An arginine, set in a loop between a lysine and an aspartate, was the most distinctive residue of this site on the YcgL domain-containing protein Sfri_1738 from Shewanella frigidimarina. All structures and binding outcomes here were computed predictions, not laboratory measurements.

Target: MICAVYKSGRRADTYLFVKKRDVFDDVPEPLMEMFGSKTLVMIVPLSKRDHLGIADIDKVKVALVEQGYYLQIPPPQINLLEQHKQELAFKK

Starting antibody Fv: VH: EVQLVQSGAEVKKPGSSVKVSCKASGYTFTVSYMHWVRQAPGQGLEWIGEIDARSGKTNYNQKFKDRATLTVDKSTSTAYMELSSLRSEDTAVYYCARESFFSSGGGYLDIWGQGTLVTVSS VL: DIQMTQSPSSVSASVGDRVTITCKASQGIEQFLAWYQQKPGKSPKLLIYAYNLMQSGVPSRFSDSGSGTDFTLTISSLQPEDFATYFCQQDYDTPYTFGGGTKVEIK

A model of the two together, with the target as the first chain:
Amino acid sequence: MICAVYKSGRRADTYLFVKKRDVFDDVPEPLMEMFGSKTLVMIVPLSKRDHLGIADIDKVKVALVEQGYYLQIPPPQINLLEQHKQELAFKK
Amino acid sequence: EVQLVQSGAEVKKPGSSVKVSCKASGYTFTVSYMHWVRQAPGQGLEWIGEIDARSGKTNYNQKFKDRATLTVDKSTSTAYMELSSLRSEDTAVYYCARESFFSSGGGYLDIWGQGTLVTVSS
Amino acid sequence: DIQMTQSPSSVSASVGDRVTITCKASQGIEQFLAWYQQKPGKSPKLLIYAYNLMQSGVPSRFSDSGSGTDFTLTISSLQPEDFATYFCQQDYDTPYTFGGGTKVEIK
Repeated sequence: MICAVYKSGRRADTYLFVKKRDVFDDVPEPLMEMFGSKTLVMIVPLSKRDHLGIADIDKVKVALVEQGYYLQIPPPQINLLEQHKQELAFKK
Repeated sequence: EVQLVQSGAEVKKPGSSVKVSCKASGYTFTVSYMHWVRQAPGQGLEWIGEIDARSGKTNYNQKFKDRATLTVDKSTSTAYMELSSLRSEDTAVYYCARESFFSSGGGYLDIWGQGTLVTVSS
Repeated sequence: DIQMTQSPSSVSASVGDRVTITCKASQGIEQFLAWYQQKPGKSPKLLIYAYNLMQSGVPSRFSDSGSGTDFTLTISSLQPEDFATYFCQQDYDTPYTFGGGTKVEIK
């Protein structure tokens, strides 16, 4: 199974996996609108790795078969101290 | 900024071992494979192997399987390559290189360390 | 192992010239080929990867073509910063192998 991977122009570090290059028929229109411009960044044979970035390949395969796309959300910000300070600053 | 910073140059005698470090910064270390590639003086590039920074799973070029050991330390975001039973033909610059997030099965090396010269001489 | 045969081994060219470098795989690798640029004393830099995708920040004068076994890197108008050694690499099967390199020199 091969898939095409697109980077969102509107959402940072957000990627969309589809079954075929330039085919987005299975992607919901609201998601395409929120995704904005899309740049092809990779074509991937899904058989060779256990993961791509943070995405689990088995989950990507299931999503492509069942719904025709997979959306990868950016990795979490790894600065727990800064996040904690921000939370304290917002408390009254 | 994504960076791979390698340990300094080494001079070794035949029959000894070398361990080169590669410290990663600017990205989540566990999302990518780390590759090791060497280049003898004035020569091309030779793939040594790869390691999954998440699981520690390795794949080696068969040429190096009995002498090379790749490891990672997730707590320090550092990859290591150890090469044993050194010979004069192992004299080369050794690079660590990060696999692209979206490389299909490895091999697309988007960020490289600065290289570590290992000289093997009597 | 998949052998990558790169030609020419060197080319002398002037600024503004079109430069073409070829890479041949010993078996089919589909389009799983990358091109790297290496300047003296520096580590390699990824230019182009599978399916002719360009790494971010790579000038549009660089392009590649081919599939299967025969691949070509083209620099449409050579610039002073393009004098370097270029390598192809297959990412189809382990061990991942590189071409022997093509040194692009000032004429």

Numbering ran sequentially along each chain, without an antibody scheme. The starting Fv, which could not be placed reliably on the target, was the first working design.

## Variant 1: CDR-H2, H3 and L1

Heavy-chain Arg54→Gln and Phe102→Tyr, with light-chain Phe32→Leu, probably came out behind in the prediction. Neither design had a dependable binding mode, so there were no contacts to compare, and the swaps were dropped.

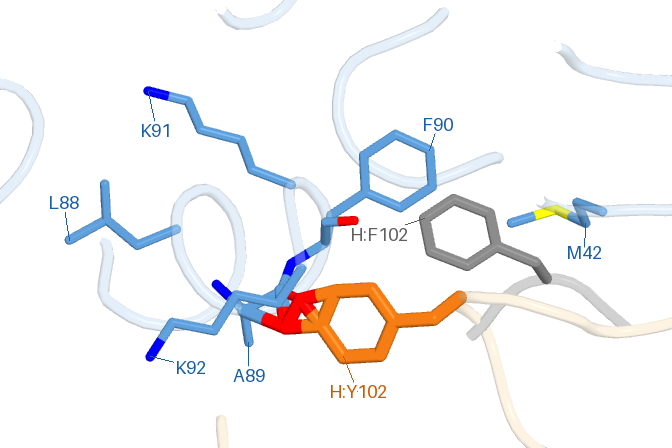
Heavy-chain Phe102→Tyr (old side chain gray, new orange) with target Met42 and Leu88 through Lys92 (blue), the old binder overlaid on the new pose. These views use one predicted model apiece and draw its polar contacts as dashes; the description keeps to bonds found in a majority of the models.

## Variant 2: CDR-H1, H3, L1 and L2

With heavy-chain Val31→Tyr and Phe102→Leu, plus light-chain Gln31→Glu and Asn52→Ser, predicted affinity increased, and a defined interface appeared.

Heavy-chain Leu102 nestled among target Val5, Tyr15, Phe17 and Leu52, a hydrophobic patch suited to an aliphatic side chain, and made a backbone hydrogen bond to Tyr15. Heavy-chain Tyr31 lay against target Gly53 and Ile54, hydrogen bonding to Gly53 backbone to backbone. Neither new light-chain residue made lasting contact, so the heavy-chain pair seemed the likelier cause, though no swap was isolated. All four entered the working design.

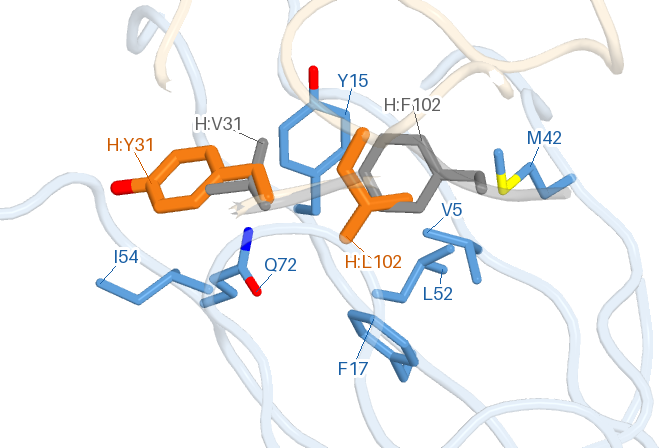
Heavy-chain Phe102→Leu and Val31→Tyr with target Val5, Tyr15, Phe17, Leu52 and Ile54, the old binder overlaid on the new pose.

## Variant 3: CDR-H3, L2 and L3

Heavy-chain Ser103→Thr and Tyr108→Ala, with light-chain Gln55→Ala and Asp91→Ser, were predicted to destabilize the complex severely. Beforehand, backbone hydrogen bonds had linked heavy-chain Ser103 to target Tyr15 and light-chain Asp91 to target Lys48, which heavy-chain Tyr108 also grazed. Afterward the Fv had no reliable placement. Altered loop shapes might have broken those bonds, but no single swap could be blamed.

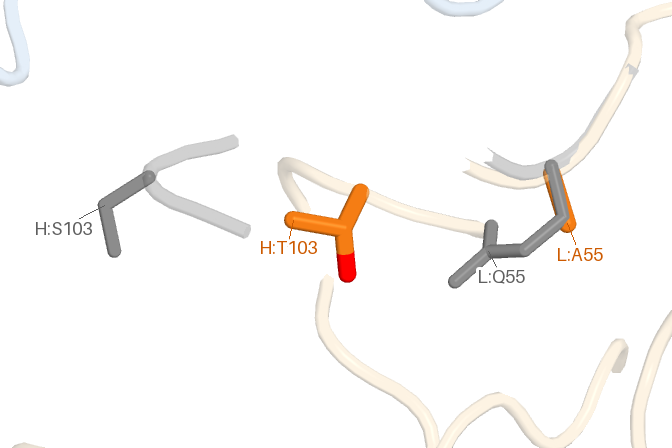
Heavy-chain Ser103→Thr and light-chain Gln55→Ala, the old binder overlaid on the new pose, with no target residue in range.

## Variant 4: Heavy-chain 102 and 107, light-chain 51 and 96

Heavy-chain Leu102→Met and Gly107→Val, with light-chain Tyr51→Leu and Tyr96→Gln, were expected to reduce affinity slightly. Methionine, also nonpolar and similar in size, kept the leucine's contacts, while the new valine only brushed target Val41.

Light-chain Leu51 traded packing against target Ile43 for a backbone hydrogen bond to target Arg21, and light-chain Gln96 lost the tyrosine's contact with target Lys48. Elsewhere, light-chain Glu31 gained a salt bridge to Arg21 and light-chain Phe32 reached target Ile43 and Val44, but heavy-chain Ser103 and light-chain Tyr49 lost hydrogen bonds. Gains and losses apparently almost cancelled.

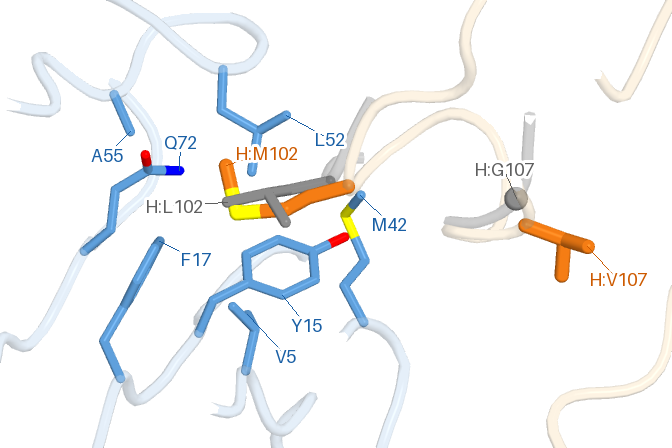
Heavy-chain Leu102→Met and Gly107→Val with target Val5, Tyr15, Phe17, Met42 and Leu52.

## Variant 5: CDR-H3 and L2

Predicted affinity decreased sharply with heavy-chain Ser100→Met, Leu102→Trp and Gly105→Trp plus light-chain Leu53→Tyr. Heavy-chain Leu102 had occupied the hydrophobic patch, with Ser100 and Gly105 at its fringe, while light-chain Leu53 had covered target Leu40 and Met42. Every swap added bulk, so crowding was a plausible reason that no clear binding mode survived.

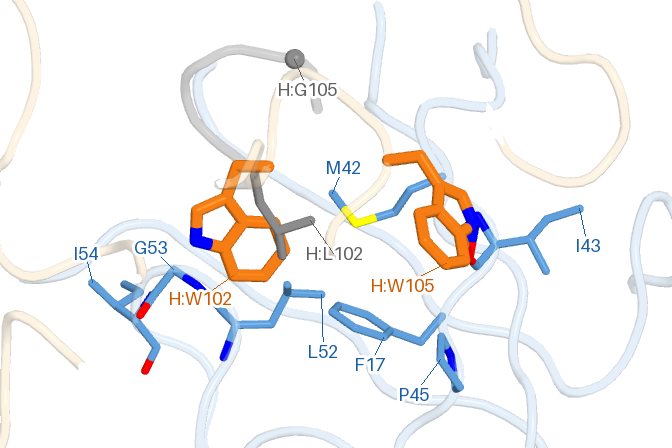
Heavy-chain Leu102→Trp and Gly105→Trp with target Phe17, Met42, Ile43, Pro45 and Leu52.

## Variant 6: Light-chain 51

Light-chain Tyr51→Phe alone was expected to hurt. Both rings rested against target Ile43, so the contacts did not explain why removing the hydroxyl mattered.

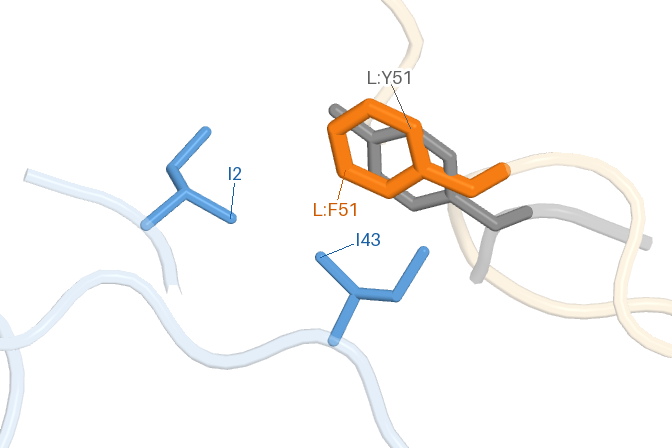
Light-chain Tyr51→Phe with target Ile2 and Ile43.

## Variant 7: CDR-H2, L1 and L3

Heavy-chain Asp52→Gln, with light-chain Phe32→Lys and Tyr96→Gln, came out far behind in the prediction. The aspartate had hydrogen bonded to target His51, while the two rings had leaned on target Pro45 and Lys48, respectively. No trustworthy pose remained. Since variant 4 had kept its pose with Tyr96→Gln, suspicion fell more on the other swaps, or on the combination.

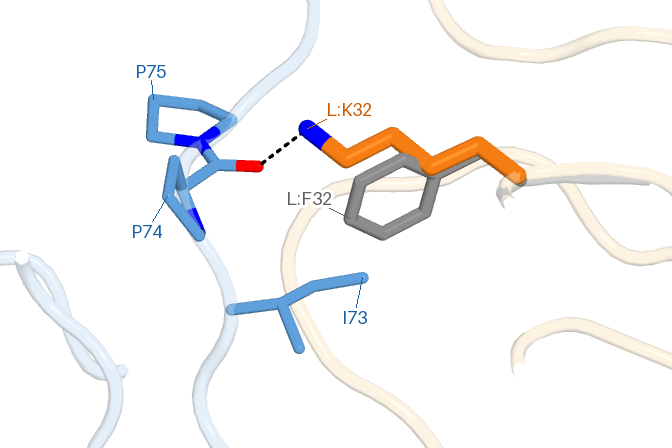
Light-chain Phe32→Lys with target Ile73, Pro74 and Pro75, the old binder overlaid on the new pose.

## Variant 8: Heavy-chain 99

On its own, heavy-chain Glu99→Lys was predicted to destabilize the complex greatly. The glutamate had formed a salt bridge with target Arg49, the loop arginine, and with lysine the Fv no longer docked convincingly. The charge reversal most likely turned an important attraction into repulsion.

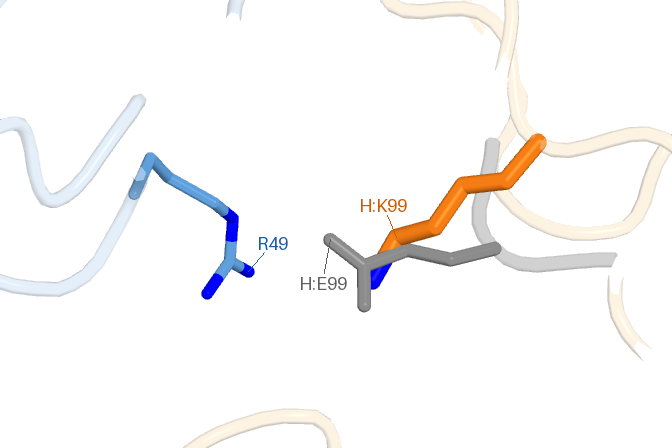
Heavy-chain Glu99→Lys with target Arg49.

## Variant 9: CDR-H2 and H3

Heavy-chain Asp52→Gln, Phe101→Leu, Leu102→Val and Ser103→Leu were expected to reduce affinity substantially. The old residues had engaged target His51, Gly53, the hydrophobic patch and Tyr15, respectively, whereas the new ones gave no settled pose. Disturbing loop and strand contacts together may have been too much. Asp52→Gln had also featured in variant 7, but was never tested alone.

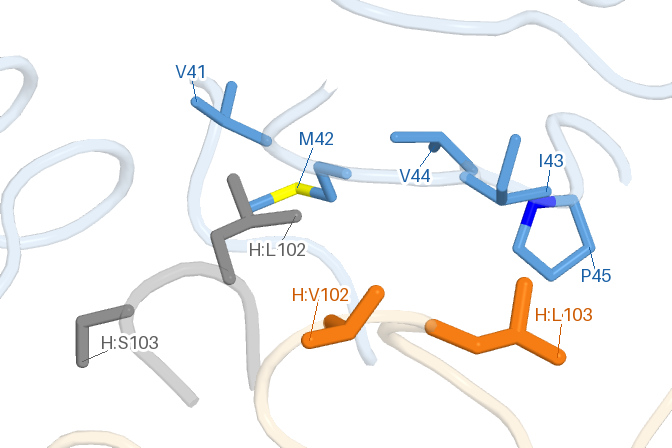
Heavy-chain Leu102→Val and Ser103→Leu with target Val41 through Pro45, the old binder overlaid on the new pose.

## Variant 10: Heavy-chain 54

With heavy-chain Arg54→Thr, predicted affinity decreased. Arginine had lain against target His51 while reaching the Gly53 backbone with a hydrogen bond. The shorter threonine still touched His51 and bonded to it instead.

Heavy-chain Tyr31 also lost its bond to Gly53, and heavy-chain Leu102 slipped off target Val5 and Phe17. New contacts with target Pro75, Glu87 and Lys91 suggested a shifted pose that did not repay those losses.

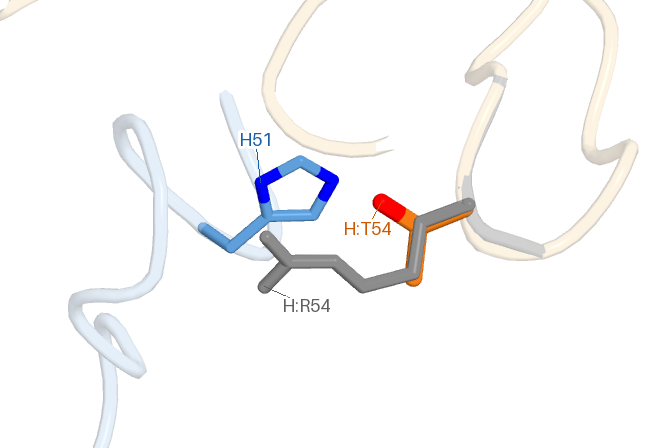
Heavy-chain Arg54→Thr with target His51, the old binder overlaid on the new pose.

## Variant 11: Light-chain 30

Light-chain Glu30→Asp came out slightly ahead in the prediction. It shortened the side chain and kept the charge, but either acid merely skimmed target Ile2, leaving the gain unexplained. The swap joined the working design.

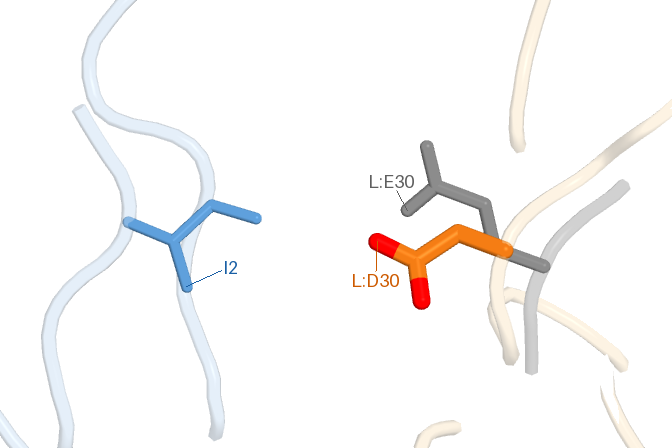
Light-chain Glu30→Asp with target Ile2.

## Variant 12: Light-chain 55

Light-chain Gln55→Ala left predicted affinity about the same. Neither residue consistently touched the target. Elsewhere, heavy-chain Leu102 exchanged target Leu52 for Met42, and light-chain Asp91 gained a salt bridge to target Lys48, while heavy-chain Phe101 and light-chain Tyr96 lost packing. The swap was not kept, but its neutrality pointed toward the other changes as the trouble in variant 3.

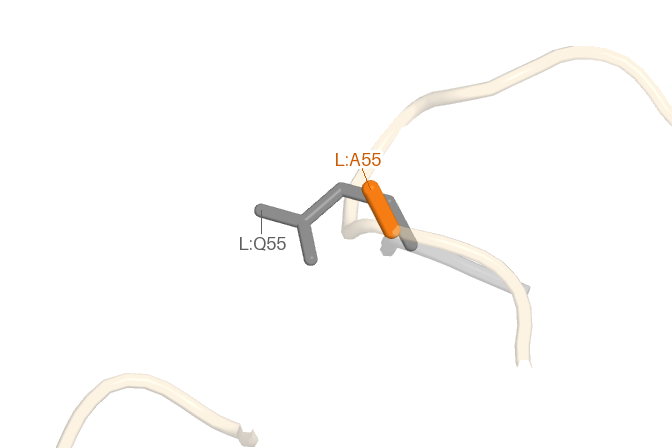
Light-chain Gln55→Ala, with no target residue near enough to draw.

## Variant 13: CDR-H3 and L3

Heavy-chain Ser100→Gly, with light-chain Tyr92→Leu and Asp93→Ser, was expected to enhance affinity greatly. Glycine gave up the serine's faint contact with target Met42 and Leu52, and neither light-chain position engaged the target steadily before or after.

Heavy-chain Leu102, however, added Met42 while keeping Leu52, unlike in variant 12. Glycine, small and flexible, may have let CDR-H3 settle closer, although the contacts hardly explained so large a gain and no swap was isolated. All three were carried forward.

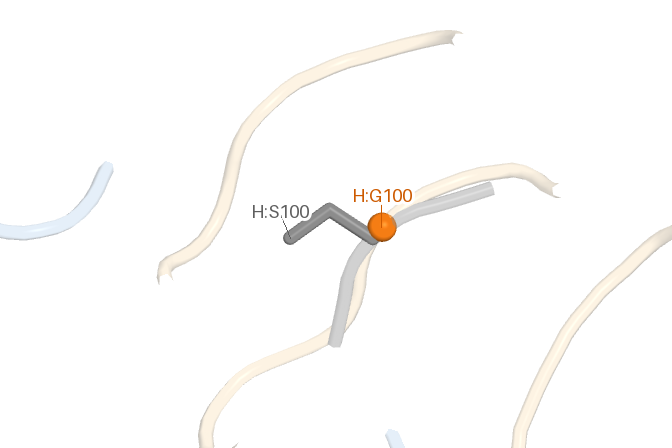
Heavy-chain Ser100→Gly, with no target residue near enough to draw.

## Variant 14: Heavy-chain 103

Heavy-chain Ser103→Met was predicted to destabilize the complex. Serine had by then only brushed target Asp13 and Tyr15, whereas methionine pressed against Asp13, plausibly a poor match of nonpolar side chain and carboxylate. Heavy-chain Arg54 gained a salt bridge to target Asp50, but heavy-chain Tyr31 lost contact with target Ile54.

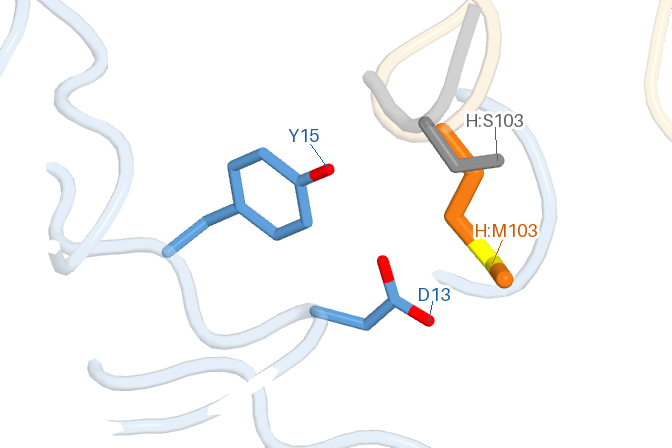
Heavy-chain Ser103→Met with target Asp13 and Tyr15.

## Variant 15: Heavy-chain 102

Heavy-chain Leu102→Ala was expected to hurt. Alanine kept the backbone hydrogen bond and packing with target Tyr15 and picked up Val41, but no longer reached Val5, Phe17, Met42 or Leu52. Heavy-chain Phe101 moved against Tyr15 and Met42, and heavy-chain Lys57 paired with target Asp50, apparently too little to offset an underfilled patch.

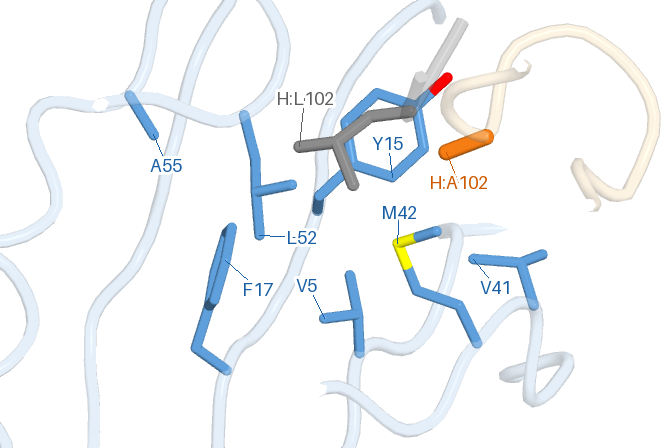
Heavy-chain Leu102→Ala with target Val5, Tyr15, Phe17, Val41, Met42 and Leu52.

## What the predictions favored

The best design was variant 13, which included the swaps from variants 2 and 11. It came out far ahead of the start in the prediction, with a moderately confident interface.

Final Fv: VH: EVQLVQSGAEVKKPGSSVKVSCKASGYTFTYSYMHWVRQAPGQGLEWIGEIDARSGKTNYNQKFKDRATLTVDKSTSTAYMELSSLRSEDTAVYYCAREGFLSSGGGYLDIWGQGTLVTVSS VL: DIQMTQSPSSVSASVGDRVTITCKASQGIDEFLAWYQQKPGKSPKLLIYAYSLMQSGVPSRFSDSGSGTDFTLTISSLQPEDFATYFCQQDLSTPYTFGGGTKVEIK

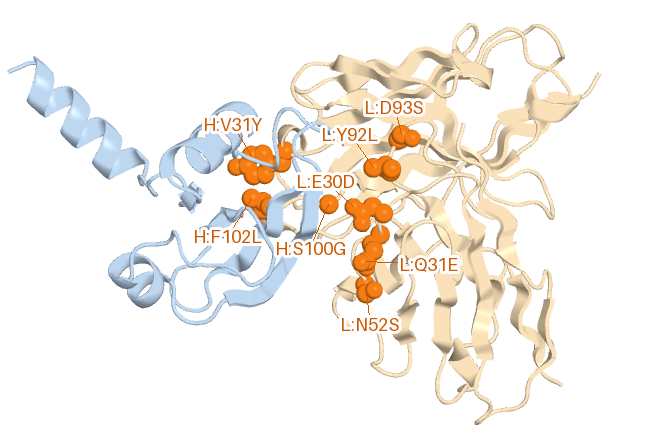
The final complex, with the target pale blue, the binder pale orange and side chains that differ from the start as orange spheres.

The predictions favored a medium-sized aliphatic residue at heavy-chain 102, against target Val5, Tyr15, Phe17, Met42 and Leu52. Leucine beat alanine, and methionine kept similar contacts. Target Arg49 called for acidic partners: heavy-chain Glu99, alongside the untested Glu50. Farther along that loop, heavy-chain Asp52, Arg54 and Tyr31 supplied hydrogen bonds to target His51 and Gly53.

Light-chain Phe32, Tyr51, Leu53 and Tyr96 provided aromatic and nonpolar cover from target Leu40 to Lys48, with tyrosine preferred over phenylalanine at 51. Glycine at heavy-chain 100 was favored as part of a set with light-chain Leu92 and Ser93.

In the heavy chain, the predictions argued against a positive charge at 99, threonine at 54, methionine at 103 and, less certainly, several bulky additions to CDR-H3 at once.